# Shaping a nanobody against a thioredoxin-like protein

The starting design is a 117-residue nanobody with no reliably predicted position on its target, a thioredoxin-like fold domain-containing protein. All structures and outcomes here come from computational prediction, and none has been checked by experiment.

Target sequence: MGKLILLKKHNCTGCELVDLYLTNEGIHYHTYDVEAAPELAAKYGVMSVPVLLKLDDEGEEVDRIVGYAPDAISQMIE

Starting nanobody: EVQLVESGGGLVQPGRSLTLSCAASGFTVSSSIMGWYRQAPGKQRELVAAIDGDNPGYADSVKGRFTISRDNAKNSIYLQMNSLRPEDTALYYCAAFDSPTGESKYWGQGTQVTVSS

The predicted pose of the binder on its target:
């Protein structure tokens, strides 16, 4: 099973909504603060947050969701 | 114009319950993502509950104790707070979010909840 990473920052209401959605659905994920670790945003070409990345078992990006999009997130997790 | 008016705050003992209300005017609550934030003195605000359509979500600190709901006929949302603890003491705000961006569009002025013996 791959890994889910939410790229976020402080004072980001869209990030908070994605956090709540994932928590409500009982989904395991990791978070990274792009202000504390800007190299991660550069690595994946992320220009704005939130971005939810799906990585394969080798750490390569296989999908992403930009912004707060519950329907898309639900499909990505299935 | 657009207004969000919170009510129902007060002083309660630990273990008791309180219901917050947020009445909206100038837009329809069923067409927005609605939420409750709280901010204690000296702390950062935090989103404690949100509802998108019929899908509620909760912060871990309140899950199982708080319930968000919507009454479309009254154009209002509610926060039922059960098993209240002193750490729930905060100024509680109602918020409406822009669905495509997830950015907050409107805020209420807040209602104070104080949990103390």

Residues are numbered sequentially along each chain, not by an antibody scheme. Every swap is in the nanobody, whose binding loops are CDR1, CDR2 and CDR3. Each round builds on the best design so far and is compared with it.

## Round 1: S99I

S99I replaces a small polar serine in CDR3 with a branched hydrophobic isoleucine, and the variant ranks worse. Neither version has a dependable pose, so no contact explains the drop.

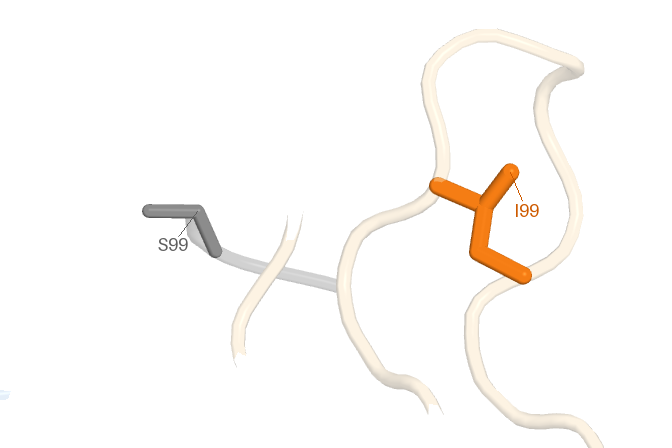
S99I, with the old binder laid onto the new pose, the old side chain gray and the new one orange; target residues, blue in close-ups, are too distant to draw here. Each close-up shows one of several predicted models, with close polar atoms joined by dashes; a bond that most other predictions lack is treated as absent in the text.

## Round 2: Y58N and S99I

Pairing Y58N in CDR2 with S99I is predicted to weaken binding. Asparagine keeps some of tyrosine's hydrogen-bonding ability but gives up its ring. Since S99I alone already ranks lower, the effect of losing that ring is unclear.

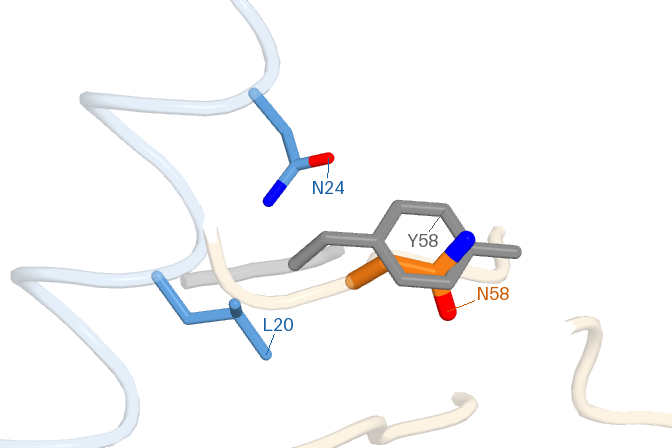
Y58N with target residues Leu20 and Asn24.

## Round 3: D52Y and P56N

D52Y and P56N, both in CDR2, rank worse together. One trades a short acid for a large aromatic group, and the other removes proline's restraint on the backbone. Either could disturb the loop.

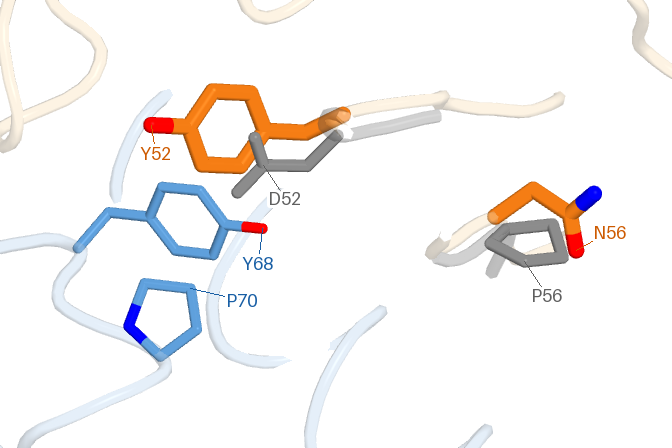
D52Y and P56N with the target's Tyr68 and Pro70.

## Round 4: D52E and G102N

With D52E in CDR2 and G102N in CDR3, predicted binding weakens. Glutamate holds the same charge one carbon farther out, while asparagine adds a side chain to a flexible spot. The pose is too uncertain to show which matters.

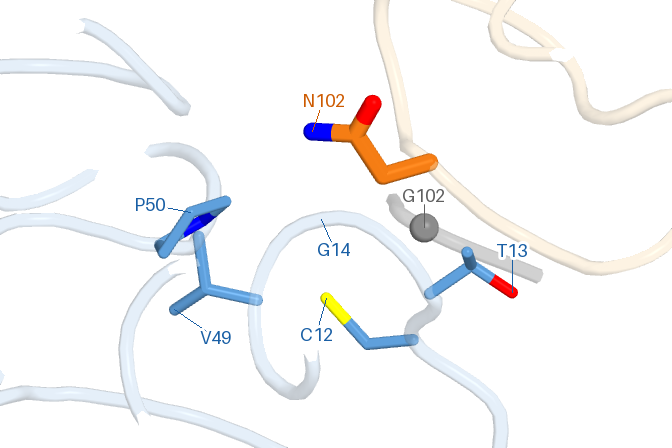
G102N with target Cys12, Thr13, Gly14, Val49 and Pro50, the old binder overlaid on the new pose.

## Round 5: K105A

K105A trims a long, positively charged CDR3 side chain to a methyl group and ranks worse. Lysine's charge or reach may be useful, but no target partner can be assigned to it.

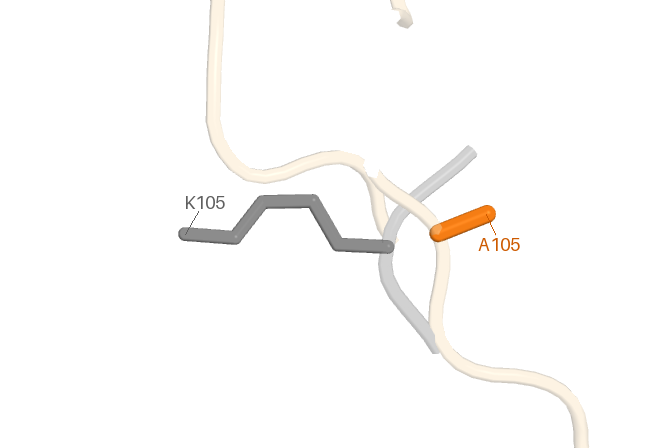
K105A, with the old binder overlaid on the new pose and no target residue in range.

## Round 6: P56A and F97R

The combination of P56A in CDR2 and F97R in CDR3 is expected to weaken binding. It loosens one loop's backbone and puts a charge in place of a hydrophobic ring in the other. The nanobody's placement stays unresolved.

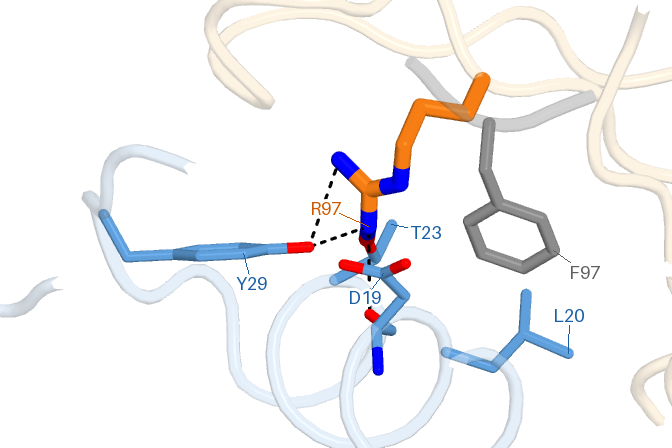
F97R with target Asp19, Leu20, Thr23 and Tyr29, the old binder superimposed on the new pose.

## Round 7: Y58D and F97R

Y58D and F97R turn two aromatic residues into charged ones, and the design ranks worse. Both variants containing Arg97 fall behind, which hints that charge is unwelcome there, although neither tests it alone.

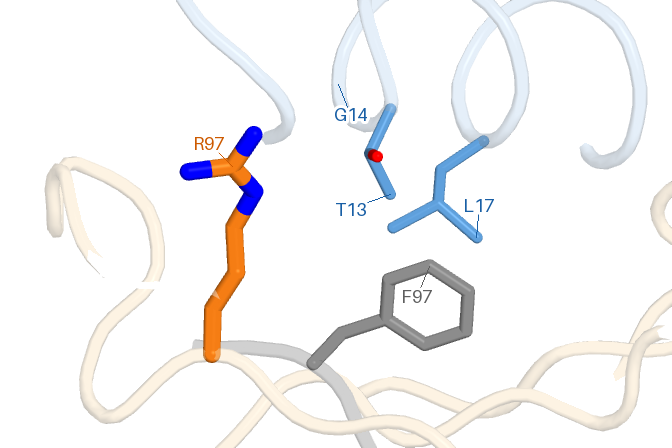
F97R with the target's Thr13, Gly14 and Leu17.

## Round 8: E103L and S104G

The neighbouring CDR3 swaps E103L and S104G lower the ranking. Both remove side chains capable of hydrogen bonding, and glycine adds flexibility, but without a trustworthy pose the cause remains open.

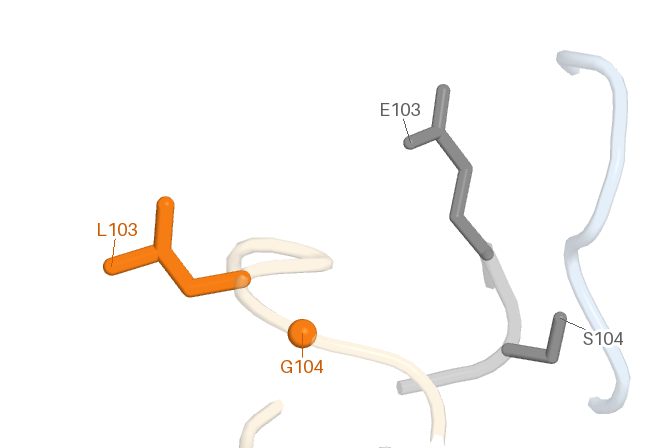
E103L and S104G, with the old binder placed on the new pose and no target residue nearby.

## Round 9: A50I

A50I enlarges a small CDR2 side chain and is predicted to weaken binding. There may be little room for a branched residue here, though no reliable contacts back that reading.

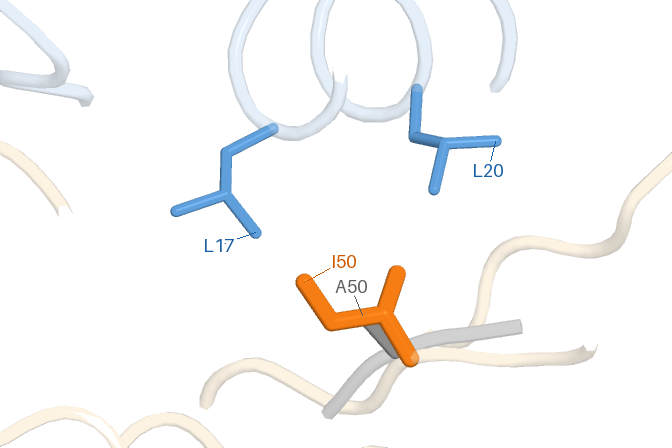
A50I with target Leu17 and Leu20.

## Round 10: T101S and S104T

T101S and S104T leave the ranking essentially unchanged. Both CDR3 positions keep their hydroxyl, one losing a methyl group and the other gaining one. The pose remains uncertain, and neither swap is kept.

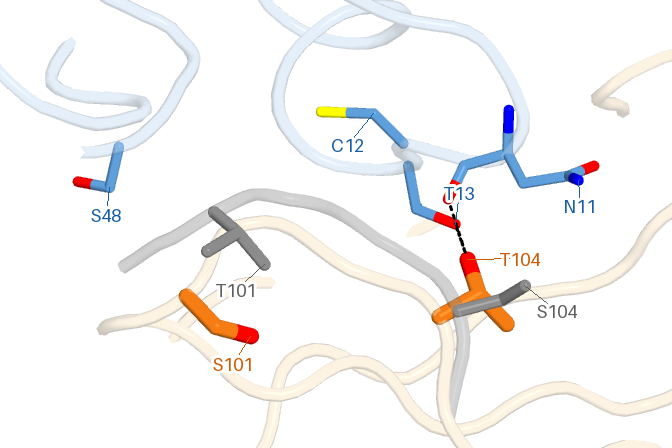
T101S and S104T with target Asn11, Cys12, Thr13 and Ser48, the old binder overlaid on the new pose.

## Round 11: D52V and P100V

A variant carrying D52V in CDR2 and P100V in CDR3 ranks worse, again without a settled pose. Tyrosine, glutamate and valine at position 52 all appear in poorer designs. This suggests a preference for aspartate, but each comes with a second swap.

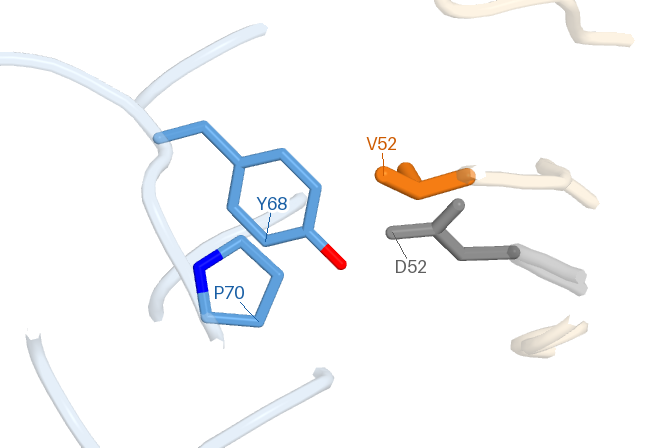
D52V with target Tyr68 and Pro70.

## Round 12: E103R and S104T

E103R reverses a CDR3 charge, S104T adds a methyl group beside it, and predicted binding weakens. S104T is part of the neutral pair in round 10, so the charge reversal is the likelier cause. The starting nanobody is still the best design so far.

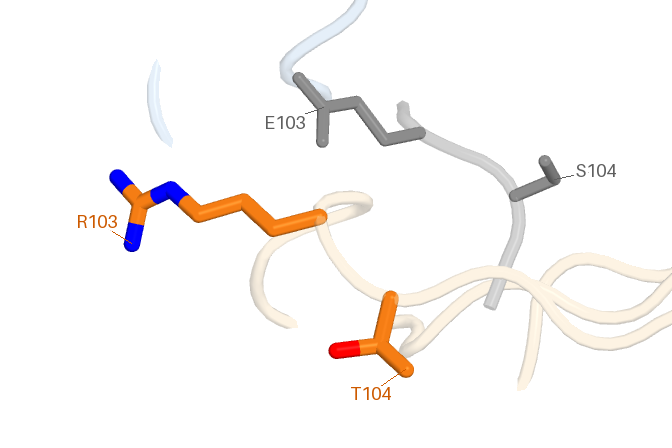
E103R and S104T, with the old binder laid onto the new pose and no target residue close enough to draw.

## Round 13: G57L

G57L in CDR2 ranks far better and becomes the best design so far. With Gly57 the nanobody has no dependable placement, whereas Leu57 rests against the target's Leu20, Tyr21 and Asn24.

These residues lie along one side of a helix, where the leucine and the tyrosine ring offer a nonpolar surface. Glycine has no side chain to cover it. Leucine probably supplies a hydrophobic anchor, and it may also steady the loop by restricting the backbone.

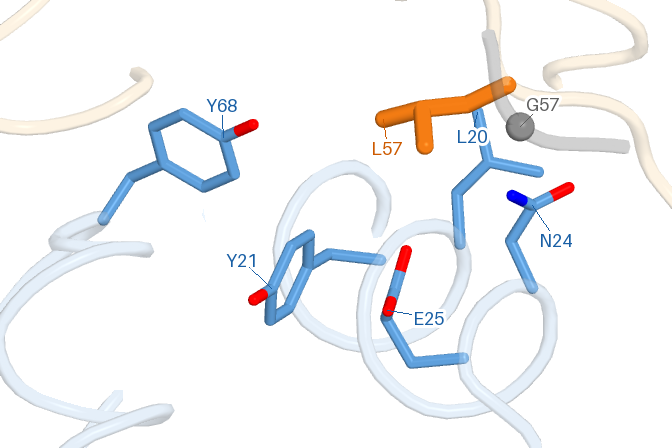
G57L with target Leu20, Tyr21, Asn24, Glu25 and Tyr68.

## Round 14: F97W and G102S

Adding F97W and G102S in CDR3 makes no appreciable difference to the ranking. The binder's Phe97 lies against target Leu17, and the larger Trp97 reaches target Thr13 as well. Framework Tyr37 also gains contact with target Glu16.

However, binder Gly102 has a hydrogen bond from its backbone to that of target Gly14, while Ser102 only grazes target Thr13 and Gly14. Gains and losses may cancel. The design with G57L alone goes forward.

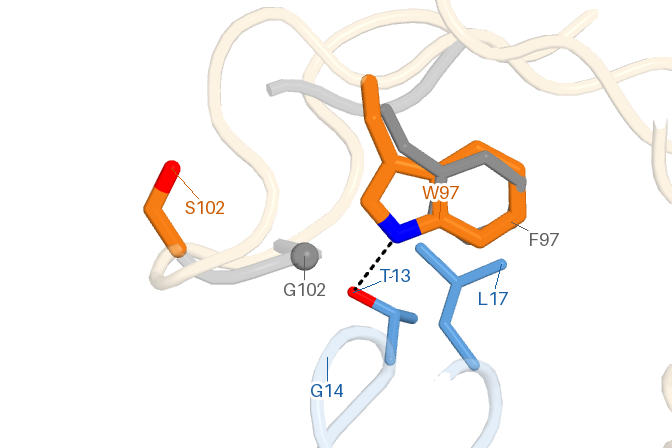
F97W and G102S with target Thr13, Gly14 and Leu17, the old binder superimposed on the new pose.

## Round 15: P100S and S104V

Together, the CDR3 swaps P100S and S104V are predicted to strengthen binding, and both are kept. Binder Pro100 merely brushes the target's Gly67 and Tyr68, whereas Ser100 forms a hydrogen bond between its main chain and that of Tyr68. Replacing proline frees the backbone and restores an amide hydrogen, either of which could allow this.

Binder Val104, like the serine before it, sits against target Thr13 and hydrogen-bonds to it through the backbone. The hydroxyl therefore seems dispensable, and valine may suit threonine's methyl group. Neither swap can be credited separately.

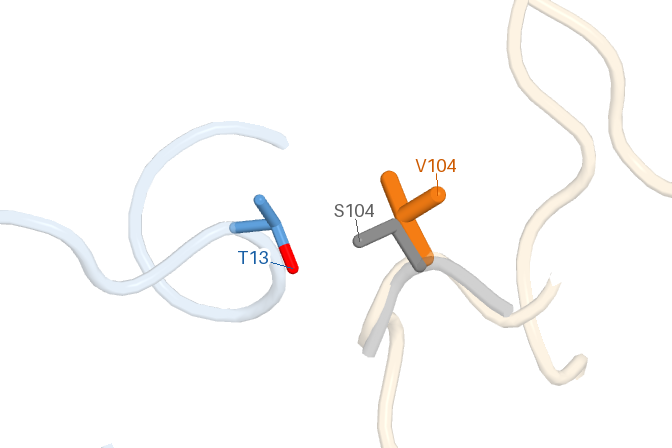
S104V with target Thr13.

## Round 16: D52F and L57M

With D52F and L57M in CDR2, the design ranks far worse, and both swaps are dropped. Beforehand, binder Asp52 hydrogen-bonds to target Tyr68, and Leu57 covers target Leu20, Tyr21 and Asn24. Afterwards, the nanobody can no longer be placed reliably.

Phenylalanine cannot make aspartate's hydrogen bond, and the longer, more flexible methionine may fit the helix less snugly than leucine. Either change, or both, could be responsible.

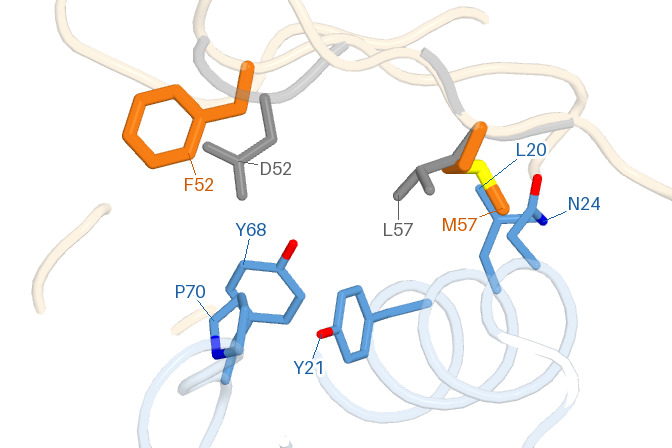
D52F and L57M with target Leu20, Tyr21, Asn24, Tyr68 and Pro70, the variant laid onto the earlier design's pose.

## Round 17: Y58R and F97W

Y58R in CDR2 with F97W in CDR3 ranks better, and the pair is carried forward. Binder Arg58 keeps the backbone hydrogen bond that Tyr58 makes to target Asn24, so its own contacts explain little. Trp97 retains phenylalanine's packing against target Leu17 and adds a hydrogen bond to the backbone of target Thr13, something its ring NH makes possible.

Elsewhere, binder Tyr37, Asp52 and Asp60 gain packing against target Glu16, Tyr68 and Thr23, respectively. The main-chain bonds from binder Ser100 to target Tyr68 and from binder Gly102 to target Gly14 disappear. The interface seems to resettle, and since F97W also belongs to the neutral pair in round 14, the gain cannot be assigned to tryptophan alone.

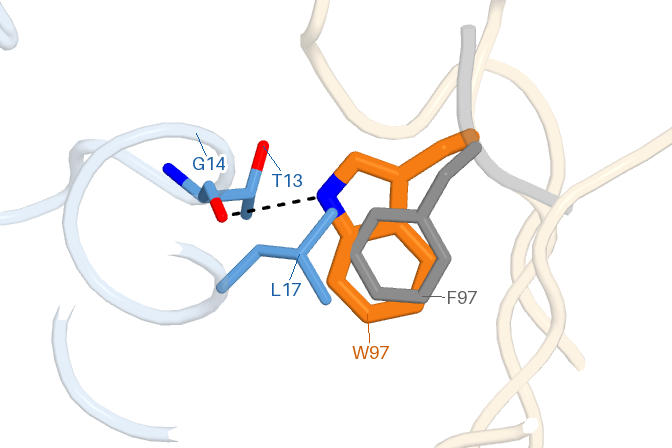
F97W with target Thr13, Gly14 and Leu17.

## What this target wants from a binder

The best design overall comes from round 17 and carries G57L, Y58R, F97W, P100S and S104V. It ranks far better than the start and has a confidently predicted interface.

Final nanobody: EVQLVESGGGLVQPGRSLTLSCAASGFTVSSSIMGWYRQAPGKQRELVAAIDGDNPLRADSVKGRFTISRDNAKNSIYLQMNSLRPEDTALYYCAAWDSSTGEVKYWGQGTQVTVSS

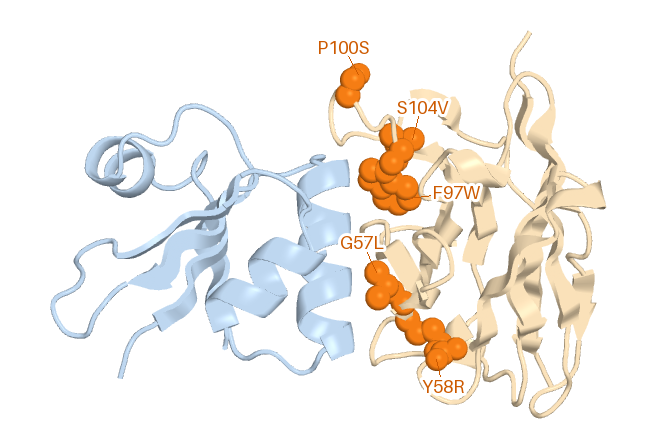
The whole final complex, with the target pale blue, the binder pale orange and side chains that differ from the start as orange spheres.

The predictions favor hydrophobic cover for the target's helix. The clearest case is leucine at binder position 57, against target Leu20, Tyr21 and Asn24. Binder Ile33, Leu47 and an aromatic residue at 97 extend that cover around target Leu17.

Polar contacts border this patch. Target Glu16 takes a hydrogen bond from framework Tyr37 and a salt bridge from Arg45, while target Tyr68 bonds to the binder's short, acidic Asp52. Binder Glu103 hydrogen-bonds to target Thr13 and Gly14, and binder Trp97, Val104 and Trp107 also gather around Thr13. Binder positions 58 and 104 bond through their backbones and allow some variety, with arginine and valine in the top-ranked design.

The predictions argue against glycine at binder position 57, isoleucine at 50 or 99, and alanine at 105. Less firmly, because the evidence comes from paired swaps, they favor keeping Asp52, Pro56 and Glu103, and avoiding methionine at 57 and arginine at 97.